# Substitutions in a minibinder against a Paenibacillus Appr-1-p processing protein

The target is the Appr-1-p processing protein from Paenibacillus.

Target sequence: MKECEPLLLALRGVFVHEVTGDLLEAKELVIGQQVNCLGIMGGGLAKYIKEKYPIVFKEYVALCEVDPKGRSLMGHCQWVEVKEDIVEENDTLFVYPENEGKIVKIVANLFGQHEIGTDRKRTEEAFLWKALEAMKEKAKKKGYSCALPYELGSRLGGGDWSEILGIIKEVFHDYPVTIYRLPM

Starting binder sequence: LSPEEEKELDEFVDVYLEGLEDGERERLARHAGTPEEQREVIRELLLGAEERTREDLRRRLREKKRAQ

Backbone model:
């Protein structure tokens, strides 16, 4: 299928589609990522998001600190708006009036990773499902475009992307989302 | 996991832990008190890591080995 405008694909009953590209350069306003409840973004997509959008990491850590054990966060979708930067002048922070409040990206932190425990795969999928539902409903209410990374929530050695993709299709049965797969 | 994948995962845990910021190390220690417990927590996170994370860790592991 050729890459098409997400609305046109939705009119044909196709709400979930994959493109080749980097999620960090996605044109969609809302990008989702799976996060742990520990307040750690130590590698891969999460680390790159921390580096590109420091406010996302700051807000993520702040939320994790409110619940140090992290159990109440499982299934939560933290909605972090990234706005125009404040311009620093003579050690004083300024916000340019024409840029104040402008959202340039939204990162949805999807709390789907849990601490060590038994039977974690089924439990984590259920919480990821809940977080994705919250992401979709919030984006749909605002009319915001959505993107997710290829192999979101997939575990090493499990071969479980088809299961996660099924969850994404169930959640986004009525609203478009673009899945970004890095080129080989 | 194959034996090769288990070894790679152990090396990934080492590289991941070495790359944490001080605040991240502190938070990990609050969740898991002993070094062995901390390693197990990170291992579980990396089992659930998407391919971009694994590629990043392979790159960092190669850089570490070249520096030795």
């Amino acid at each position: 299928m050729k890459e098409c405008e997400p609305l046109l694909l939705a009119l044909r009953g196709v709400f979930v589609h994959e493109v080749t590209g980097d999620l960090l350069e996605a044109k969609e306003l809302v990008i989702g990522q799976q996060v742990n409840c520990l307040g750690i973004m130590g590698g891969g997509l999460a680390k790159y998001i921390k580096e590109k959008y420091p406010i996302v990491f700051k807000e993520y850590v702040a939320l994790c600190e409110v619940d140090p054990k992290g159990r109440s966060l499982m299934g939560h979708c933290q909605w972090v708006e990234v706005k125009e930067d404040i311009v620093e002048e003579n050690d004083t922070l300024f916000v340019y009036p024409e840029n104040e409040g402008k959202i340039v990206k939204i990162v949805a932190n999807l709390f789907g990773q849990h601490e060590i425990g038994t039977d974690r795969k089924r439990t984590e999928e259920a919480f990821l499902w809940k977080a994705l539902e919250a992401m979709k409903e919030k984006a749909k209410k605002k009319g915001y475009s959505c993107a997710l990374p290829y192999e979101l929530g997939s575990r090493l050695g499990g071969g479980d992307w088809s299961e996660i993709l099924g969850i994404i299709k169930e959640v986004f049965h009525d609203y478009p989302v673009t899945i970004y797969r890095l080129p080989m | 996991l194959s034996p090769e994948e288990e070894k790679e995962l152990d090396e990934f845990v080492d590289v991941y832990l070495e790359g944490l910021e001080d605040g991240e190390r502190e938070r990990l220690a609050r969740h898991a008190g002993t070094p062995e417990e901390q390693r197990e927590v990170i291992r579980e996170l990396l089992l659930g890591a998407e391919e971009r994370t694994r590629e990043d860790l392979r790159r960092r592991l190669r850089e570490k080995k070249r520096a030795q």

Every structure and binding change described here is computed by a model, not measured.

## Arg52 to Glu

As far as binding the target goes, Arg52 to Glu is predicted to be neutral, so the starting design remains the incumbent. The binder's Arg52, in helix 4, forms a salt bridge with target Asp22 and lies against target Leu45, Tyr48 and Leu182. Glutamate gives up the bridge but keeps that packing, which suggests the positive charge is dispensable.

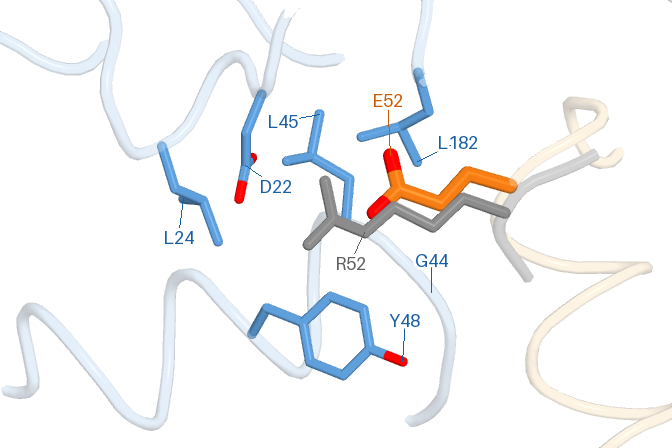
Arg52 to Glu, with the old side chain gray, the new one orange, and target residues including Asp22, Leu45, Tyr48 and Leu182 blue. These views use one predicted model apiece and draw its polar contacts as dashes; some don't hold up in repeat predictions, and the text doesn't count them.

## Tyr16 to His, Val41 to Leu, Leu45 to Trp and Leu47 to Tyr

Following these substitutions, the modelled complex shows impaired binding, and the incumbent stays. In helix 1, Tyr16 covers target Ile40, Gly42 and Gly43 and hydrogen-bonds to the Gly42 backbone, whereas histidine finds no lasting contact. In helix 3, Trp45 leaves target Asn36 and Gln113 for those glycines, and Tyr47 loses a backbone bond to target Leu156. The losses may outweigh Leu41's new contact with target Ile116.

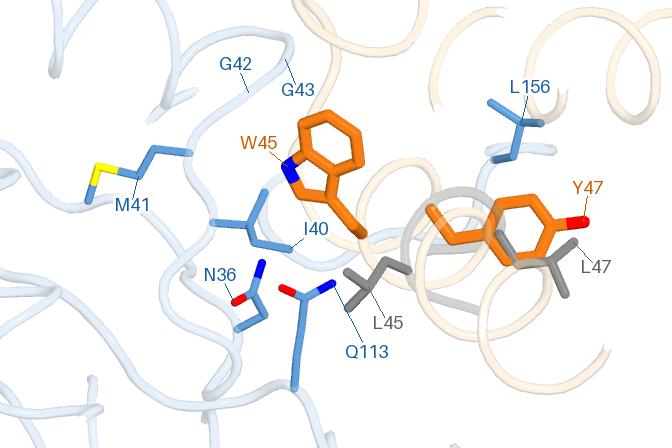
Leu45 to Trp and Leu47 to Tyr, with target Asn36, Gly42, Gly43, Gln113 and Leu156.

## Glu51 to Gln

Where Glu51 becomes Gln, the binder's predicted affinity climbs, and this variant becomes the incumbent. Glu51, at the start of helix 4, sits close to the like charge of target Glu151. Glutamine is similar in size but uncharged. It settles against target Tyr150, Glu151 and Leu182 and hydrogen-bonds to the backbones of Tyr150 and Leu182. Removing the repulsion probably permits this closer fit.

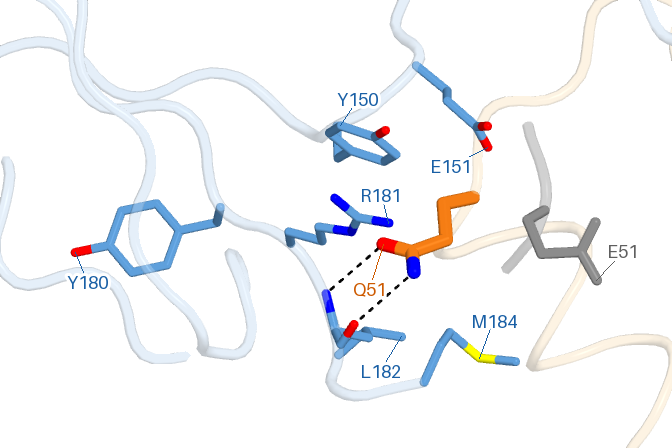
Glu51 to Gln, with target Tyr150, Glu151 and Leu182.

## Leu1 to Ser, His31 to Lys, Glu50 to Arg and Gln51 to Lys

The model estimates that this set greatly diminishes binding, so it is dropped. Lys51 might seem a natural partner for target Glu151, yet it only grazes that residue and loses glutamine's hydrogen bonds. Ser1 lets go of target Leu156, Lys31 of target Glu115, and Arg50 of target Leu45 and Leu152. Any of these losses could contribute.

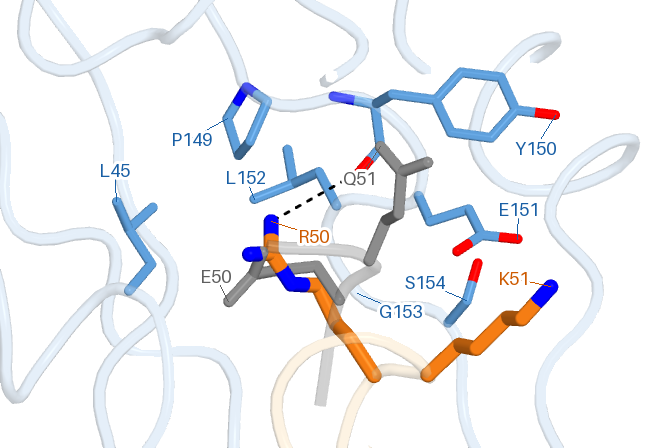
Glu50 to Arg and Gln51 to Lys, with target Leu45, Pro149, Tyr150 and Glu151.

## Thr53 to Gln

For target binding, Thr53 to Gln is predicted to be detrimental, and threonine stays. Both side chains rest on target Gly44, but only threonine hydrogen-bonds to the backbone of target Leu45. The binder's Glu50 picks up a bond to that backbone while losing its packing on target Leu45 and Pro149. A short hydroxyl-bearing side chain seems to suit this spot in helix 4 better than a long amide.

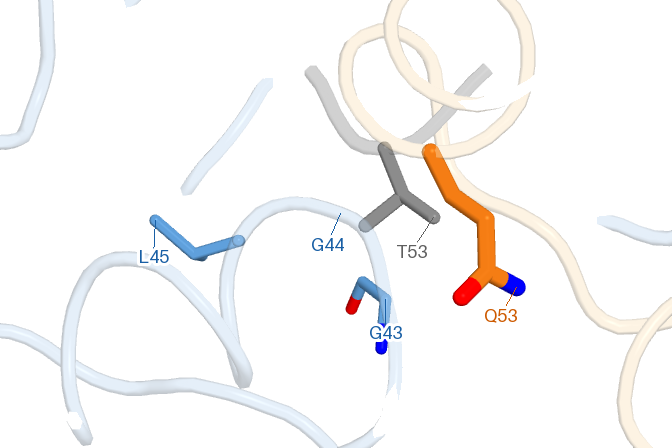
Thr53 to Gln, with target Gly43, Gly44 and Leu45.

## Gly48 to Ile

After Gly48 to Ile, computed binding is essentially unchanged, and the incumbent keeps its glycine. That residue, in the loop between helices 3 and 4, only brushes the target. Isoleucine meets target Gly153 and bonds through its backbone to target Gln113, but the binder's Glu44 loses a salt bridge to target Arg155. Gains and losses may cancel.

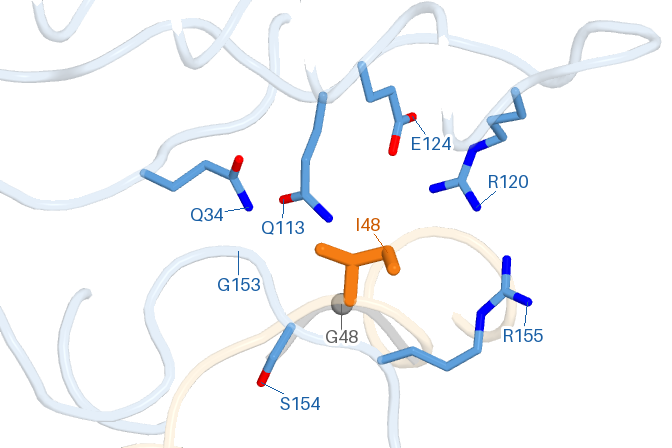
Gly48 to Ile, with target Gln113, Gly153, Ser154 and Arg155.

## Tyr16 to Asn, Glu50 to Met, Glu55 to Gln and Arg60 to Glu

With these substitutions, predicted affinity falls sharply, and none is kept. Asn16 still bonds to target Gly42 but lacks the ring that covered Ile40 and Gly43. Met50 moves from the target's Leu45 and Pro149 region to Ser154 through Leu156. Gln55 adds a bond to the target Pro183 backbone, and Glu60 turns repulsion from target Lys47 into a salt bridge, but these gains do not rescue the set.

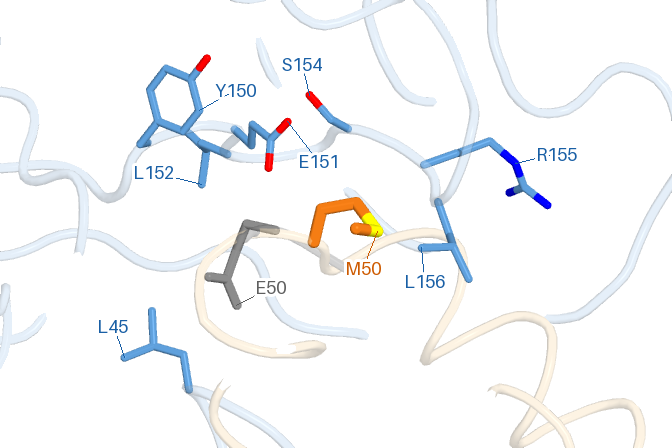
Glu50 to Met, with target Leu45, Glu151, Ser154, Arg155 and Leu156.

## Arg27 to Glu, Gln51 to Arg, Arg54 to Leu and Glu55 to Ser

By the model's estimate, this combination severely weakens binding, leaving the incumbent in place. Arg27, in helix 2, bonds to the target Gly39 backbone and pairs with target Glu65; glutamate puts a like charge there instead. Arg51 gains a salt bridge to target Glu151 while Leu54 surrenders one, and glutamine's backbone bonds disappear. Ser55 loses touch with target Leu182. The charge reversal is a plausible cause, though it is not tested alone.

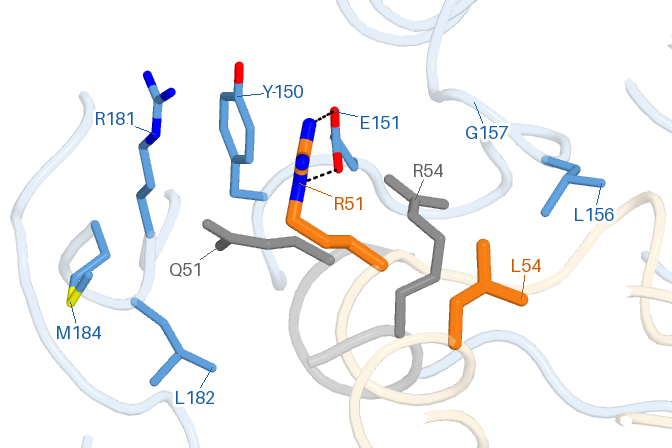
Gln51 to Arg and Arg54 to Leu, with target Tyr150, Glu151, Leu156 and Leu182.

## Glu21 to Asp, Leu45 to Ile, Gly48 to Ile and Glu50 to Asp

As far as the target is concerned, this set is predicted to be beneficial, and it becomes the incumbent. Asp21 preserves the salt bridge to target Lys50, and Ile45 stays against target Asn36. Ile48 lies on target Gly153 and Arg155, while the shorter Asp50 touches only target Pro149. Between them, the binder's Ala49 gains backbone bonds to target Gly153 and Ser154.

The two loops may now fit together better. Ile48 alone was neutral in the model, however, and no single substitution can take the credit.

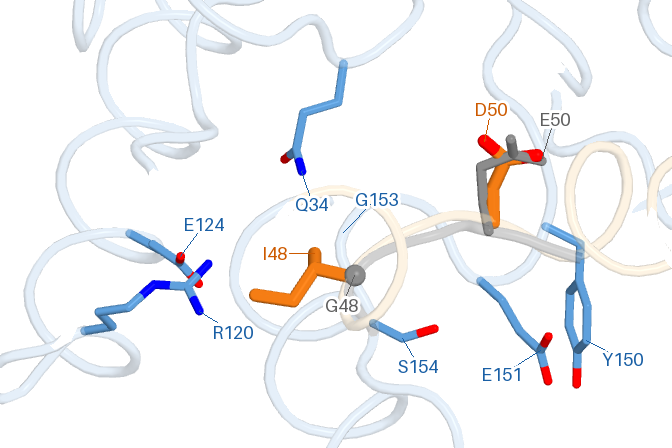
Glu50 to Asp and Gly48 to Ile, with target Glu151, Gly153 and Ser154.

## Leu9 to Ala, Leu20 to Trp, His31 to Val and Arg59 to Tyr

Following these changes, the complex shows weaker predicted binding, so the incumbent stands. Ala9 hardly reaches target Leu156, which leucine contacted. Val31 retains target Leu38 but cannot hydrogen-bond to target Glu115 as histidine did, and Tyr59 loses arginine's bond to target Tyr48. Trp20 adds contact with target Ile40, apparently too little to compensate.

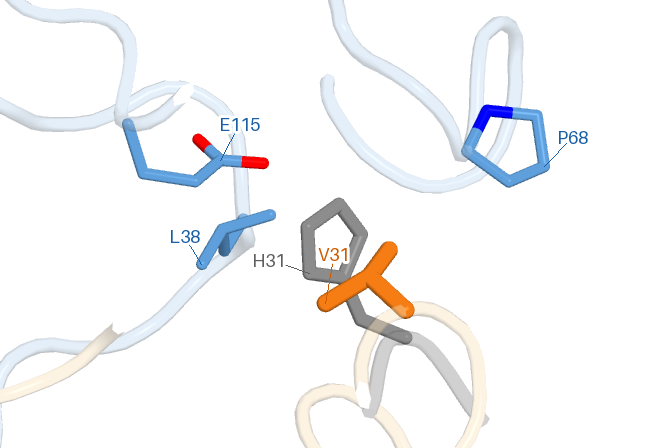
His31 to Val, with target Leu38, Pro68 and Glu115.

## Leu9 to Phe, Glu24 to Ser, Thr53 to Met and Asp56 to Ser

Where these substitutions are made, modelled affinity drops steeply, and the variant is set aside. Glu24, in helix 2, pairs with target Lys50, bonds to the Met41 backbone and lies against Ile40 and Phe57. Asp56 bonds to the target's Gly44 backbone and Tyr48. Serine appears too short for either role. Met53 also forfeits the bond to target Leu45, while Phe9 simply keeps contact with target Leu156.

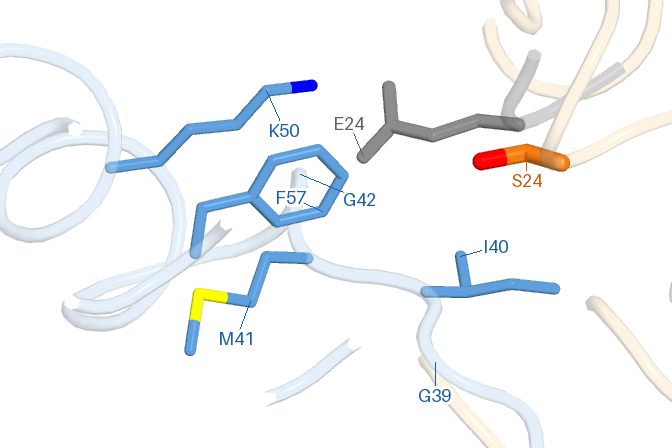
Glu24 to Ser, with target Ile40, Met41, Lys50 and Phe57.

## Glu44 to His

The model estimates that Glu44 to His leaves binding about the same, and glutamate is retained. This helix 3 position trades a salt bridge with target Arg120 for hydrogen bonds to target Glu124 and the His114 backbone. With both charges on offer nearby, the target seems to accommodate different polar partners.

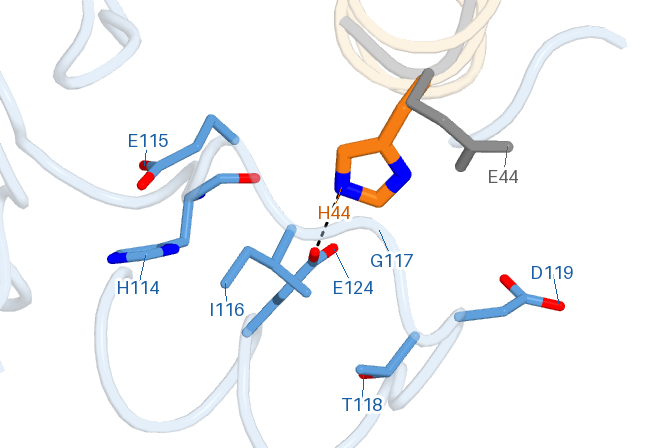
Glu44 to His, with target His114, Glu115 and Glu124.

## Gly19 to Gln, Arg27 to Gln, Ile45 to Leu and Asp50 to Gln

For binding, this set is predicted to be strongly detrimental, and it is discarded. The model cannot place the variant reliably, so its contacts cannot explain the result. In the incumbent, Gly19 bonds through its backbone to target Lys47, and Arg27 pairs with target Glu65. Glutamine cannot supply that salt bridge, but its share of the loss is unknown.

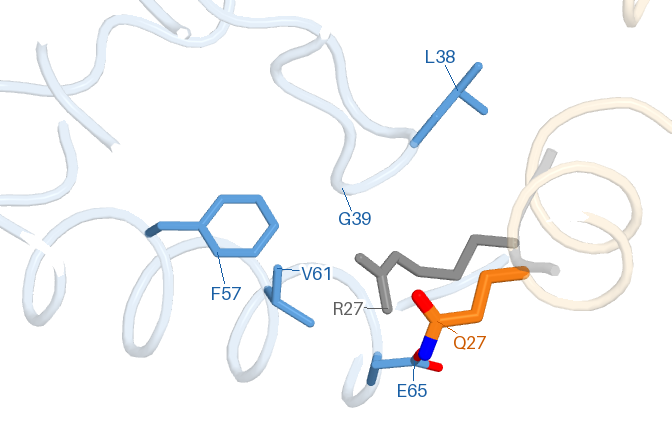
Arg27 to Gln, with the variant laid onto the earlier design's pose beside target Gly39, Val61 and Glu65.

## Leu20 to Ser, Ile45 to Trp, Gln51 to Ile and Thr53 to His

After these substitutions, computed binding is badly impaired, and the incumbent holds. The binder's placement is again too uncertain to read contacts from. Isoleucine lacks Gln51's amide, histidine replaces the hydroxyl of Thr53, and tryptophan adds bulk where Ile45 met target Asn36. These are possible explanations only.

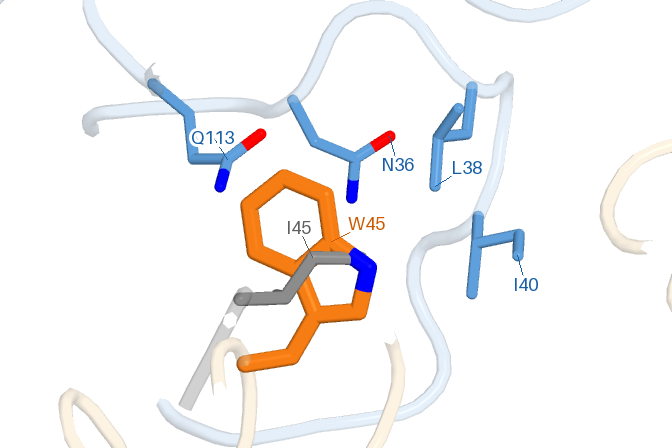
Ile45 to Trp, with target Asn36, Leu38, Ile40 and Gln113.

## Arg66 to Ala

Where Arg66 becomes Ala, predicted affinity is preserved, and the incumbent is unchanged. Neither side chain, near the end of helix 4, makes lasting contact with the target, which probably explains the indifference.

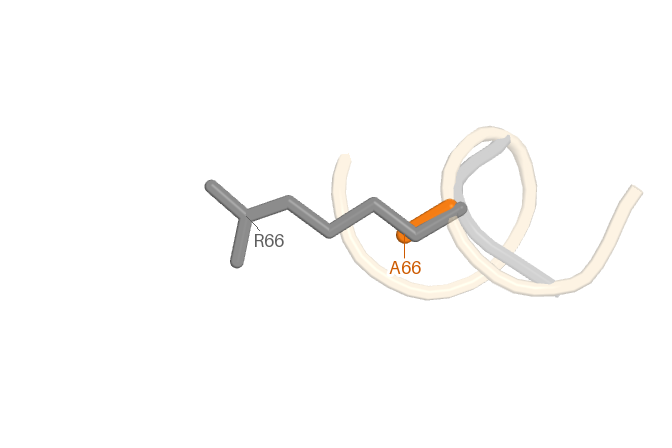
Arg66 to Ala, with no target residue close enough to be drawn.

## The final design

The best design carries Glu21 to Asp, Leu45 to Ile, Gly48 to Ile, Glu50 to Asp and Glu51 to Gln. It is predicted to bind far better than the start, with a confidently modelled interface.

Final binder sequence: LSPEEEKELDEFVDVYLEGLDDGERERLARHAGTPEEQREVIREILLIADQRTREDLRRRLREKKRAQ

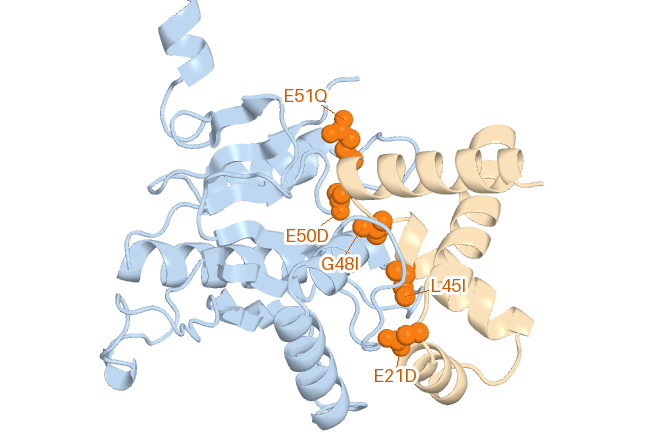
The whole final complex, with the target pale blue, the binder pale orange and the side chains that differ from the start as orange spheres.

## What this target wants from a binder

The predictions favor a binder that hydrogen-bonds to the exposed backbone of two target stretches, Gly39 to Leu45 and Tyr150 to Leu156. Single substitutions give the clearest evidence: uncharged Gln at binder position 51 does better than Glu beside target Glu151, and short Thr at 53 does better than Gln beside target Leu45.

Support for the rest comes from combined substitutions and is less certain. The model favors Ile45, Ile48 and Asp50 together with Asp21. It also favors keeping the binder's aromatic Tyr16 over the target's glycine-rich loop, acidic Glu24 by target Lys50, basic Arg27 by target Glu65, and hydrogen-bonding His31 and Asp56 by target Glu115 and Tyr48, respectively. Binder positions 44, 52 and 66 each tolerate the replacement tried.

The predictions argue against an acid facing target Glu151 from position 51 or target Glu65 from position 27. They also discourage tryptophan at binder position 45, longer side chains at 53, and shortening the polar side chains at 24 and 56. A new salt bridge is no guarantee of better predicted binding, particularly when backbone hydrogen bonds are lost along the way.